Reshaping a minibinder against a staphylococcal acyl-CoA dehydrogenase

The target, a Staphylococcus acyl-CoA dehydrogenase or possibly one domain of it: MCGVTNMNDMDNSFLITTEIQRKWIEKFKVIGDTFKAKAEYNDQHSQFPYKNIEWLIKEGYGKLTLPKEYGGEGATIEDMVILQSFLGELDGATALSIGWHVSVVGQIYEQKLWSQDMLEQFALKLIMVH

The starting binder, 85 residues long: SFSRAARFAAQILIDQFFMPLFNEYIVNGMSDEEFEKKLDEIMKKVVKILSKRGDSKKAKSLANDIKIAIKFLTKRWRNTFKNIQ

Structure prediction before any mutation:
Amino acid sequence: MCGVTNMNDMDNSFLITTEIQRKWIEKFKVIGDTFKAKAEYNDQHSQFPYKNIEWLIKEGYGKLTLPKEYGGEGATIEDMVILQSFLGELDGATALSIGWHVSVVGQIYEQKLWSQDMLEQFALKLIMVH
Amino acid sequence: SFSRAARFAAQILIDQFFMPLFNEYIVNGMSDEEFEKKLDEIMKKVVKILSKRGDSKKAKSLANDIKIAIKFLTKRWRNTFKNIQ
Repeated sequence: MCGVTNMNDMDNSFLITTEIQRKWIEKFKVIGDTFKAKAEYNDQHSQFPYKNIEWLIKEGYGKLTLPKEYGGEGATIEDMVILQSFLGELDGATALSIGWHVSVVGQIYEQKLWSQDMLEQFALKLIMVH
Repeated sequence: SFSRAARFAAQILIDQFFMPLFNEYIVNGMSDEEFEKKLDEIMKKVVKILSKRGDSKKAKSLANDIKIAIKFLTKRWRNTFKNIQ
């Protein structure tokens, strides 16, 4: 039960309480060895993990904190913190590189920083790739 | 690699300084040049925090990765915002 070197141990080290958390942790389990294998190489060669970021965006992680009414996952701050912590154990650079994005999206929509029309139309473009 | 606490501190610092900058760039038409200059200033603070808690070379590499991601994704956001207007 102890140790945090495999995906099952990491699940047991965090109290996984929501379906969003379970869904993404399962996805992270699938890709985890790939992320870990590239992390050391990328760090040693000062390379940005483009493929990891592209994978996360393609899988929908970029809309993690977008409210469901705008077509997102509707993840809470607690969900985001738990998922970012898990992702960071796979590759810190990947986690930090996408973490500001999911945090900013959540803040914009929670605080309604833009007009309602802009919030609605931007969400459509954020989800719909063109 | 950096500890979980160090990564969390870096994330909080980025969120604290970046939100106003991000809104100025996306909504208020800040130039790419000014955006990158201010982003570099924020990232220098991130390097300073991480270097005190770990390897300075790795801190710079991580900060550069974060900066690349920010530039990559915010240009998409700005273009999206402009196309809506």

The site was mostly helical. The binder's first and third helices lay across target Leu96, Trp100 and Val104, with Asp43, Phe48 and Glu89 toward one end and Trp114, Met118 and Phe122 toward the other. All structures and binding outcomes here were computed, and none was measured. Each variant was built on and compared with the template, the best design up to that point.

The first variant combined F22Q, I70M and F81Q. Binder Phe22 had touched target Trp100 and Val104, Ile70 had touched Trp100, and Phe81 had rested on Trp114 and Met118. Predicted binding was much weaker, with no reliable pose. Two polar amides probably made poor replacements for rings on this greasy surface.

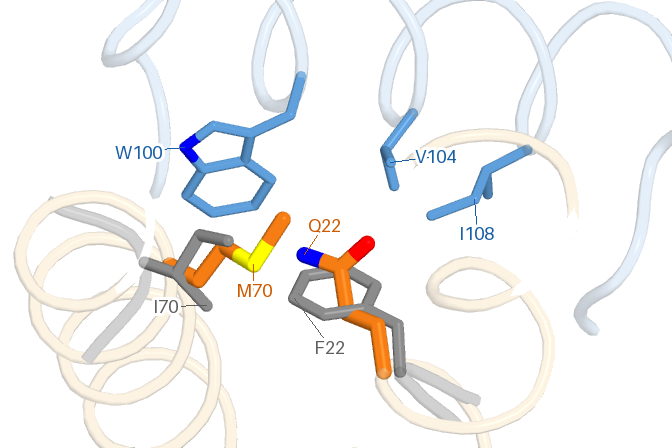
F22Q and I70M near target Trp100, Val104 and Ile108, overlaid on the template's pose, with old side chains gray, new ones orange and target residues blue. Each close-up shows one of several predicted models, with close polar atoms joined by dashes; the description keeps to bonds found in a majority of the models.

R7H, D65S and F81W came next. Binder Arg7 had formed a salt bridge with target Glu89 and touched Gly88 and Leu96, while Asp65 met Phe48 and Phe81 met Trp114 and Met118. The variant was predicted to bind more weakly. Its placement was uncertain, leaving no contacts to explain why.

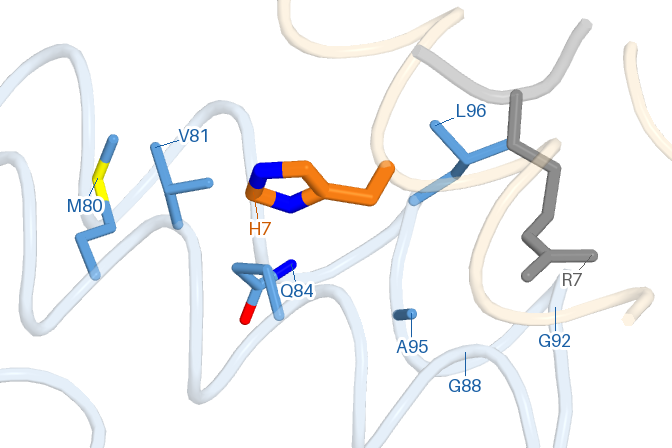
R7H near target Gly88, Gly92 and Leu96, overlaid on the template's pose.

Q11T, K58R and T80Y changed a binder glutamine against target Gly99, a lysine that grazed Asp43, and a threonine against Phe122 and Lys125. Predicted binding weakened, and no dependable pose emerged. Threonine may have been too short at 11, or tyrosine too bulky at 80.

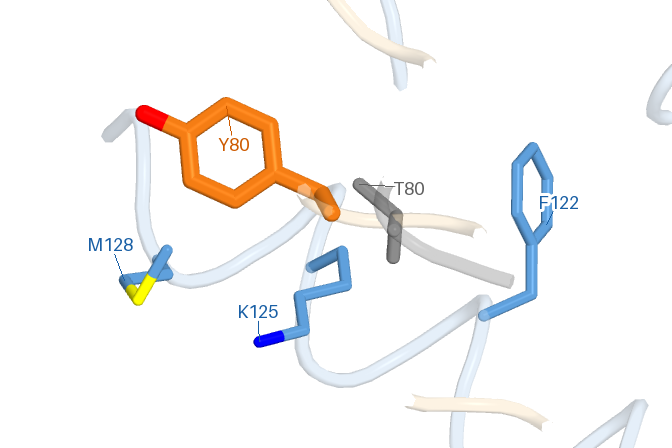
T80Y with target Phe122, Lys125 and Met128.

F22S and V27L replaced the binder's ring on target Trp100 and Val104 and its valine on Trp114. Modelled binding was weaker, without a clear docking position. Serine could cover little of the surface that phenylalanine had buried, a plausible cost.

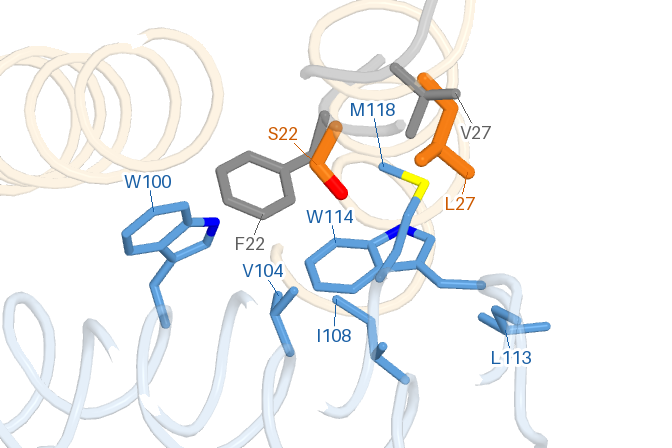
V27L and F22S near target Trp100, Val104 and Trp114.

Another variant carried R7Y, V27M and L73V. In the template, Arg7 paired with target Glu89, Val27 touched Trp114, and Leu73 lay against Trp100 and His101. Predicted binding fell. The pose was unresolved, though a ring at 7, as with histidine earlier, may have fitted poorly.

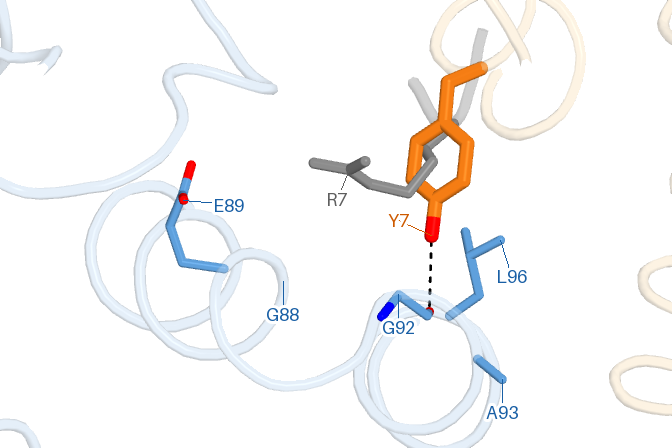
R7Y with target Glu89, Gly92 and Leu96.

I14V shortened a binder side chain on target Trp100, and K58L took the charge from the lysine near Asp43. The prediction was for weaker binding, with no trustworthy pose. Less cover for the tryptophan or less attraction to the aspartate could each have contributed.

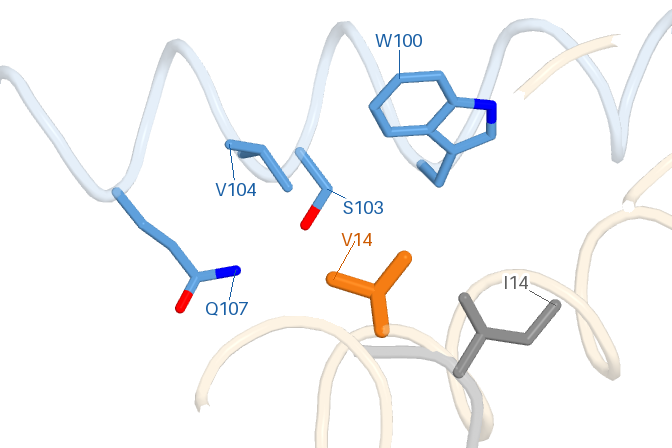
I14V near target Trp100, Ser103 and Val104, overlaid on the template's pose.

Q11D and F18L altered the binder's contacts with target Gly99 and Trp100, respectively. Binding was again predicted to be weaker, and the binder could not be placed reliably. Aspartate may have put a charge somewhere too enclosed, while leaving the neighboring tryptophan a leucine in place of a ring may have loosened the packing.

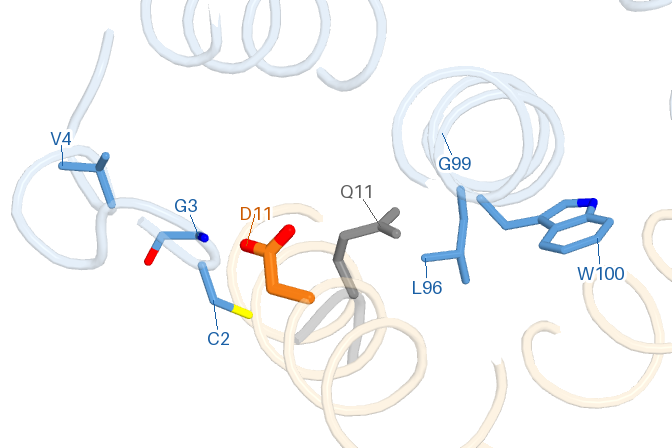
Q11D with target Leu96, Gly99 and Trp100.

F22S returned alongside I26F and V27M. Binder Phe22 had covered target Trp100 and Val104, and Ile26 and Val27 had both touched Trp114. Predicted binding was weaker and the pose unsettled. Larger neighbors apparently did not make up for the missing ring at 22.

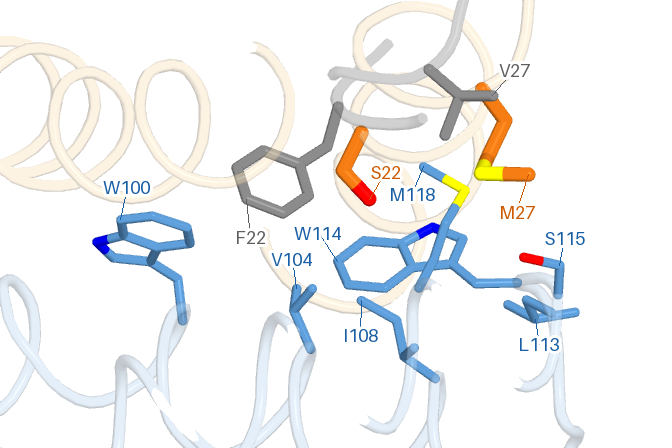
V27M and F22S near target Val104, Ile108 and Trp114.

F18W, I66F and A69D changed binder residues that lay on target Trp100, on Leu96, and on Phe48 and Ser97, in that order. Predicted binding dropped sharply, with no credible pose. Two larger rings may have crowded the interface, and an aspartate would be costly to bury in an alanine's space.

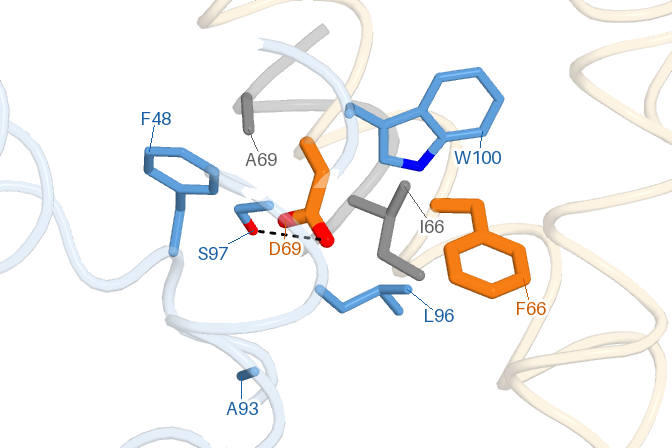
A69D and I66F near target Phe48, Leu96 and Ser97.

M19L, K58R and L73T followed. Binder Met19 had touched target Val104, Gln107 and Ile108, Lys58 had barely reached Asp43, and Leu73 had met Trp100 and His101. Predicted binding was much stronger, and this variant became the template. Leu19 lay against target Gln107 and Leu113, Arg58 formed a salt bridge with Asp43, and Thr73 kept the Trp100 contact. Elsewhere, binder Leu50 gained target Leu96, Ile66 gained Ser97 and Phe81 gained Phe122, while Ile68 and Ala69 left Phe48. Arginine's long reach and broad charged tip may have helped, but K58R had also appeared in a variant with weaker predicted binding, so no single substitution could take the credit.

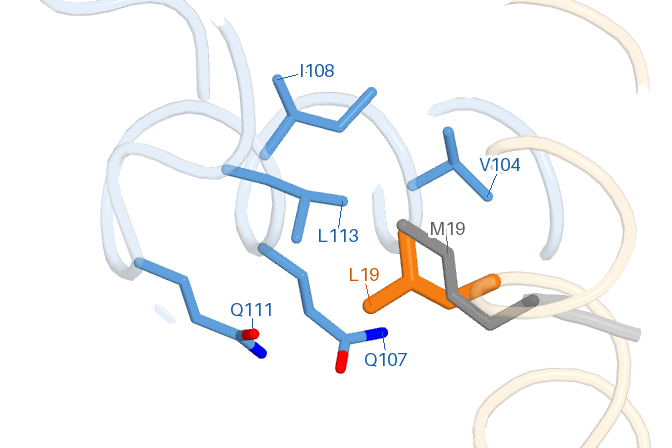
M19L with target Gln107, Ile108 and Leu113.

On this new template, L19K and L62F replaced the leucines touching target Gln107 and Leu113, and Ala93, respectively. The model gave much weaker binding and no firm pose. A charge beside target Leu113 or a bulky ring against Ala93 could have been responsible.

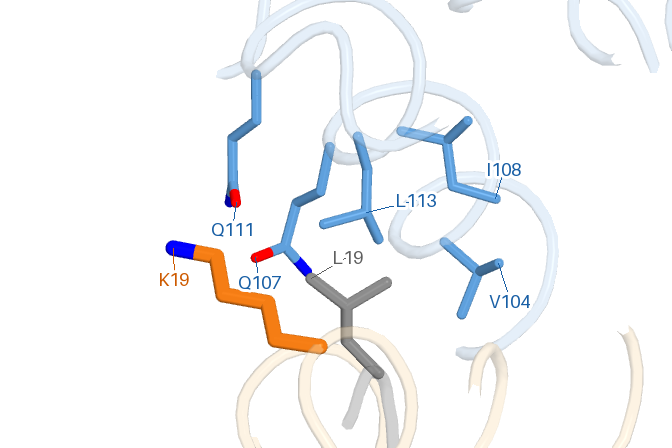
L19K near target Gln107, Ile108 and Leu113, overlaid on the template's pose.

L19I, N23W and V27F were tried together. Binder Leu19 had met target Gln107 and Leu113, Asn23 had hydrogen-bonded to Trp114, and Val27 had touched Trp114 and Met118. Predicted binding was far weaker, and the placement was unreliable. The two added rings probably crowded target Trp114, besides removing its hydrogen-bond partner.

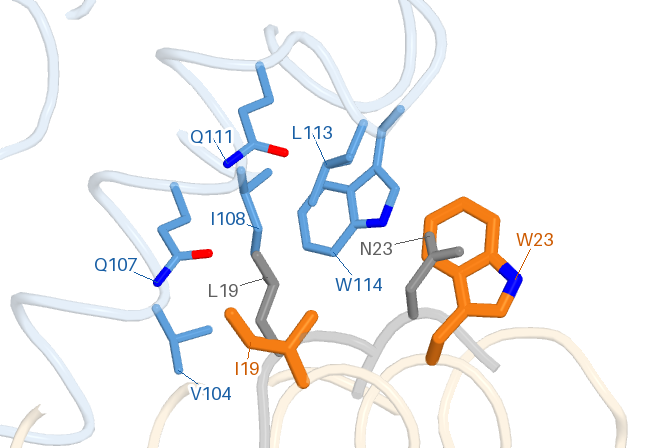
L19I and N23W near target Gln107, Leu113 and Trp114.

The next variant held R4H, A10E and W77Y. Binder Arg4 had formed a salt bridge with target Glu89, Ala10 had brushed Leu96, and Trp77 had rested on Phe122, Lys125 and Leu126. Predicted binding weakened greatly, and the pose shifted. His4 made no lasting contact, Glu10 met target Gly99, and Tyr77 hydrogen-bonded to His101 while touching Phe122, Leu126 and Val129. Binder Arg7 also lost its bridge to Glu89, so the new contacts may not have compensated for releasing that end of the first helix.

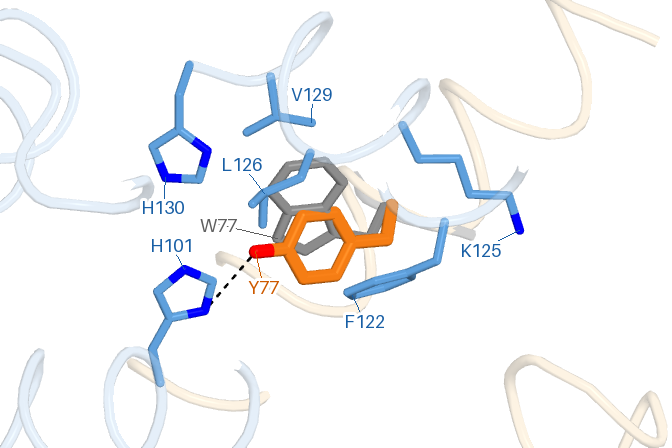
W77Y with target His101, Phe122 and Leu126, the template overlaid on the variant's pose.

R4H, L19S and R58W replaced the binder arginines paired with target Glu89 and Asp43, and the leucine on Gln107 and Leu113. Much weaker binding was predicted, with no convincing pose. Giving up both of those charge pairs and a hydrophobic side chain at once was a likely cause.

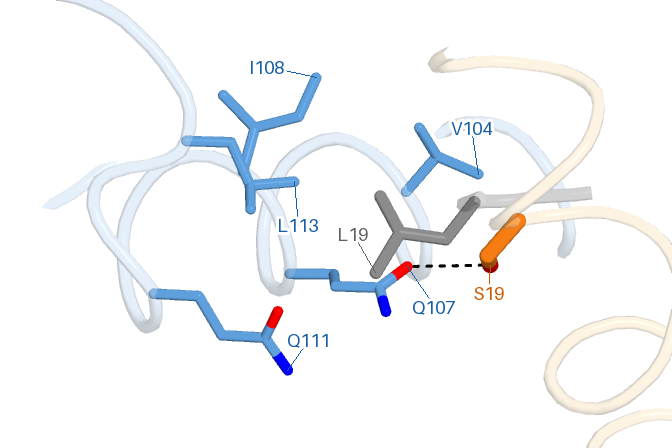
L19S with target Gln107, Ile108 and Leu113.

S1E, L62F and I84Q changed a binder serine barely in reach of target Asp43, the leucine on Ala93 and an isoleucine on Gln121. Predicted binding fell steeply and the pose was indeterminate. Glutamate may have repelled the target's aspartate, and phenylalanine at 62 was again a candidate for crowding.

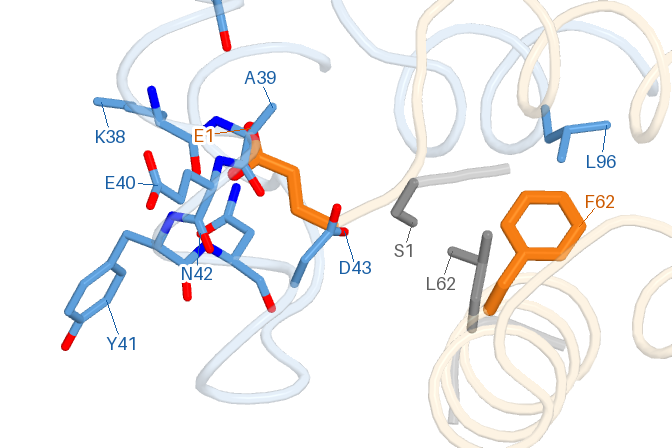
L62F and S1E near target Asn42, Asp43 and Leu96, overlaid on the template's pose.

S1Q, R4H and L19I revisited the binder residues near target Asp43, paired with Glu89, and against Gln107 and Leu113. Predicted binding was much weaker. Gln1 found no stable partner, His4 made a hydrogen bond to target Glu89 in place of the salt bridge, and Ile19 touched Val104 and Gln107 but not Leu113. Binder Ile14, Ile26 and Leu50 lost target Trp100, Trp114 and Leu96, respectively, despite some gains at Phe48 and Leu96. Isoleucine, which branches closer to the backbone, may have seated the helix less well.

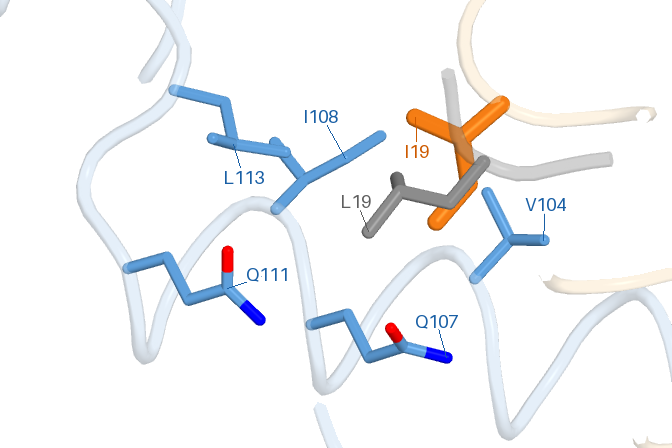
L19I with target Val104, Gln107 and Leu113.

R7V came with F72E. Binder Arg7 had paired with target Glu89 and lain over Gly88 and Gly92, whereas Phe72 had no consistent target contact. Predicted binding became much stronger, and both substitutions were carried into the template. Val7 sat on target Gly92 and Leu96, and Glu72 still made no steady contact. Binder Ala10 now met target Leu96, and hydrogen bonds involving backbone linked Ser1 to Asp43 and Asp15 to Gln107. A compact valine may have let the helix settle where histidine and tyrosine had not, although an indirect effect of Glu72 could not be excluded.

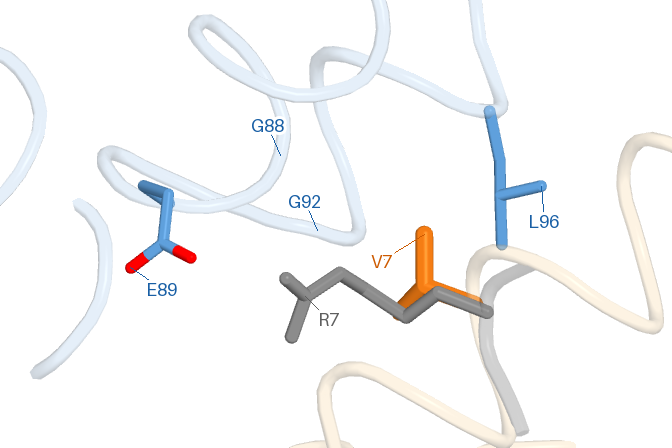
R7V with target Glu89, Gly92 and Leu96.

A10P and R58K altered the binder alanine on target Leu96 and the arginine that bridged to Asp43 and touched Ser46. The result was much weaker predicted binding. Pro10 had no steady contact, Lys58 only skimmed Asp43, and the bond from binder Asp15 to target Gln107 disappeared. Proline probably disturbed the helix, and lysine kept the charge without keeping the salt bridge.

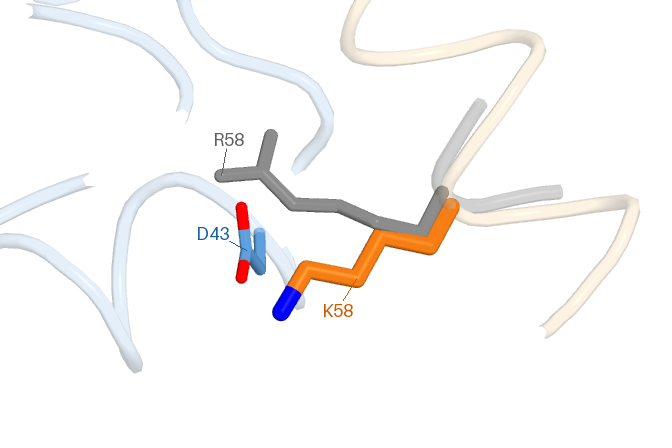
R58K with target Asp43, the template overlaid on the variant's pose.

F2L and Q11V replaced a binder phenylalanine with no regular partner and a glutamine that hydrogen-bonded to target Gln84 and lay on Gly99. Predicted binding was far weaker. Leu2 gained target Ala93, but Val11 only grazed Leu96, and the contacts of binder Ser1, Ala10 and Asp15 with Asp43, Leu96 and Gln107 were lost. Like threonine and aspartate before it, valine probably lacked glutamine's reach.

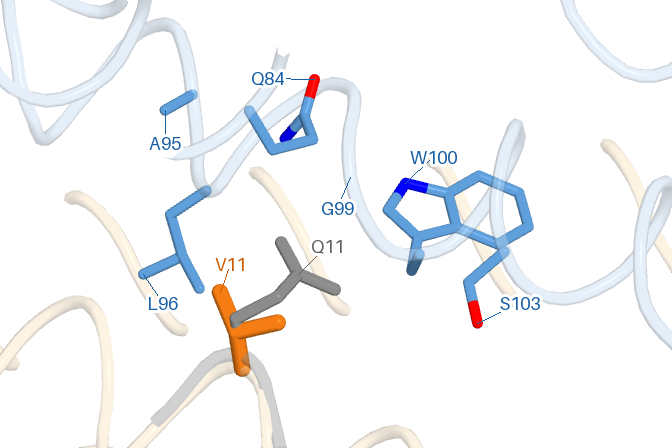
Q11V with target Gln84, Leu96 and Gly99.

The best design overall carried R7V, M19L, K58R, F72E and L73T, with much stronger predicted binding than the start and a confidently modelled interface: SFSRAAVFAAQILIDQFFLPLFNEYIVNGMSDEEFEKKLDEIMKKVVKILSKRGDSKRAKSLANDIKIAIKETTKRWRNTFKNIQ

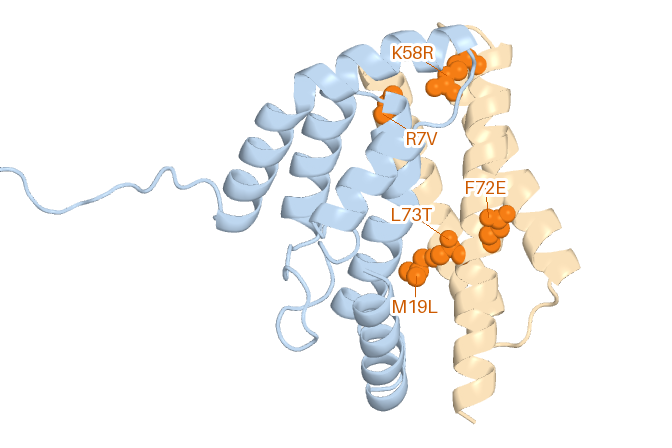
The final complex, with the target pale blue, the binder pale orange and side chains that differ from the start as orange spheres.

The predictions favored a hydrophobic core with polar contacts around it, though every variant combined substitutions, so each preference is an inference. Target Trp100 and Val104 were covered by binder Ile14, Phe18, Phe22, Ile70 and Thr73. Target Trp114 took a hydrogen bond from Asn23 and packing from Phe22, Ile26, Val27 and Phe81, while Phe122 met the rings of Phe22, Trp77 and Phe81. Leucine at binder position 19 suited target Gln107, Ile108 and Leu113, and small nonpolar residues at 7 and 10 suited Leu96.

Among polar contacts, the models favored long side chains: binder Arg4 for target Glu89, Arg58 for Asp43 and Gln11 for Gln84. A second salt bridge to Glu89, from position 7, was dispensable. The changes to avoid, on these predictions, were polar replacements for binder Phe22 or Phe81, charges at 19 or 69, shorter side chains at 11, proline at 10, and added rings at 7, 62 or 66 or around target Trp114.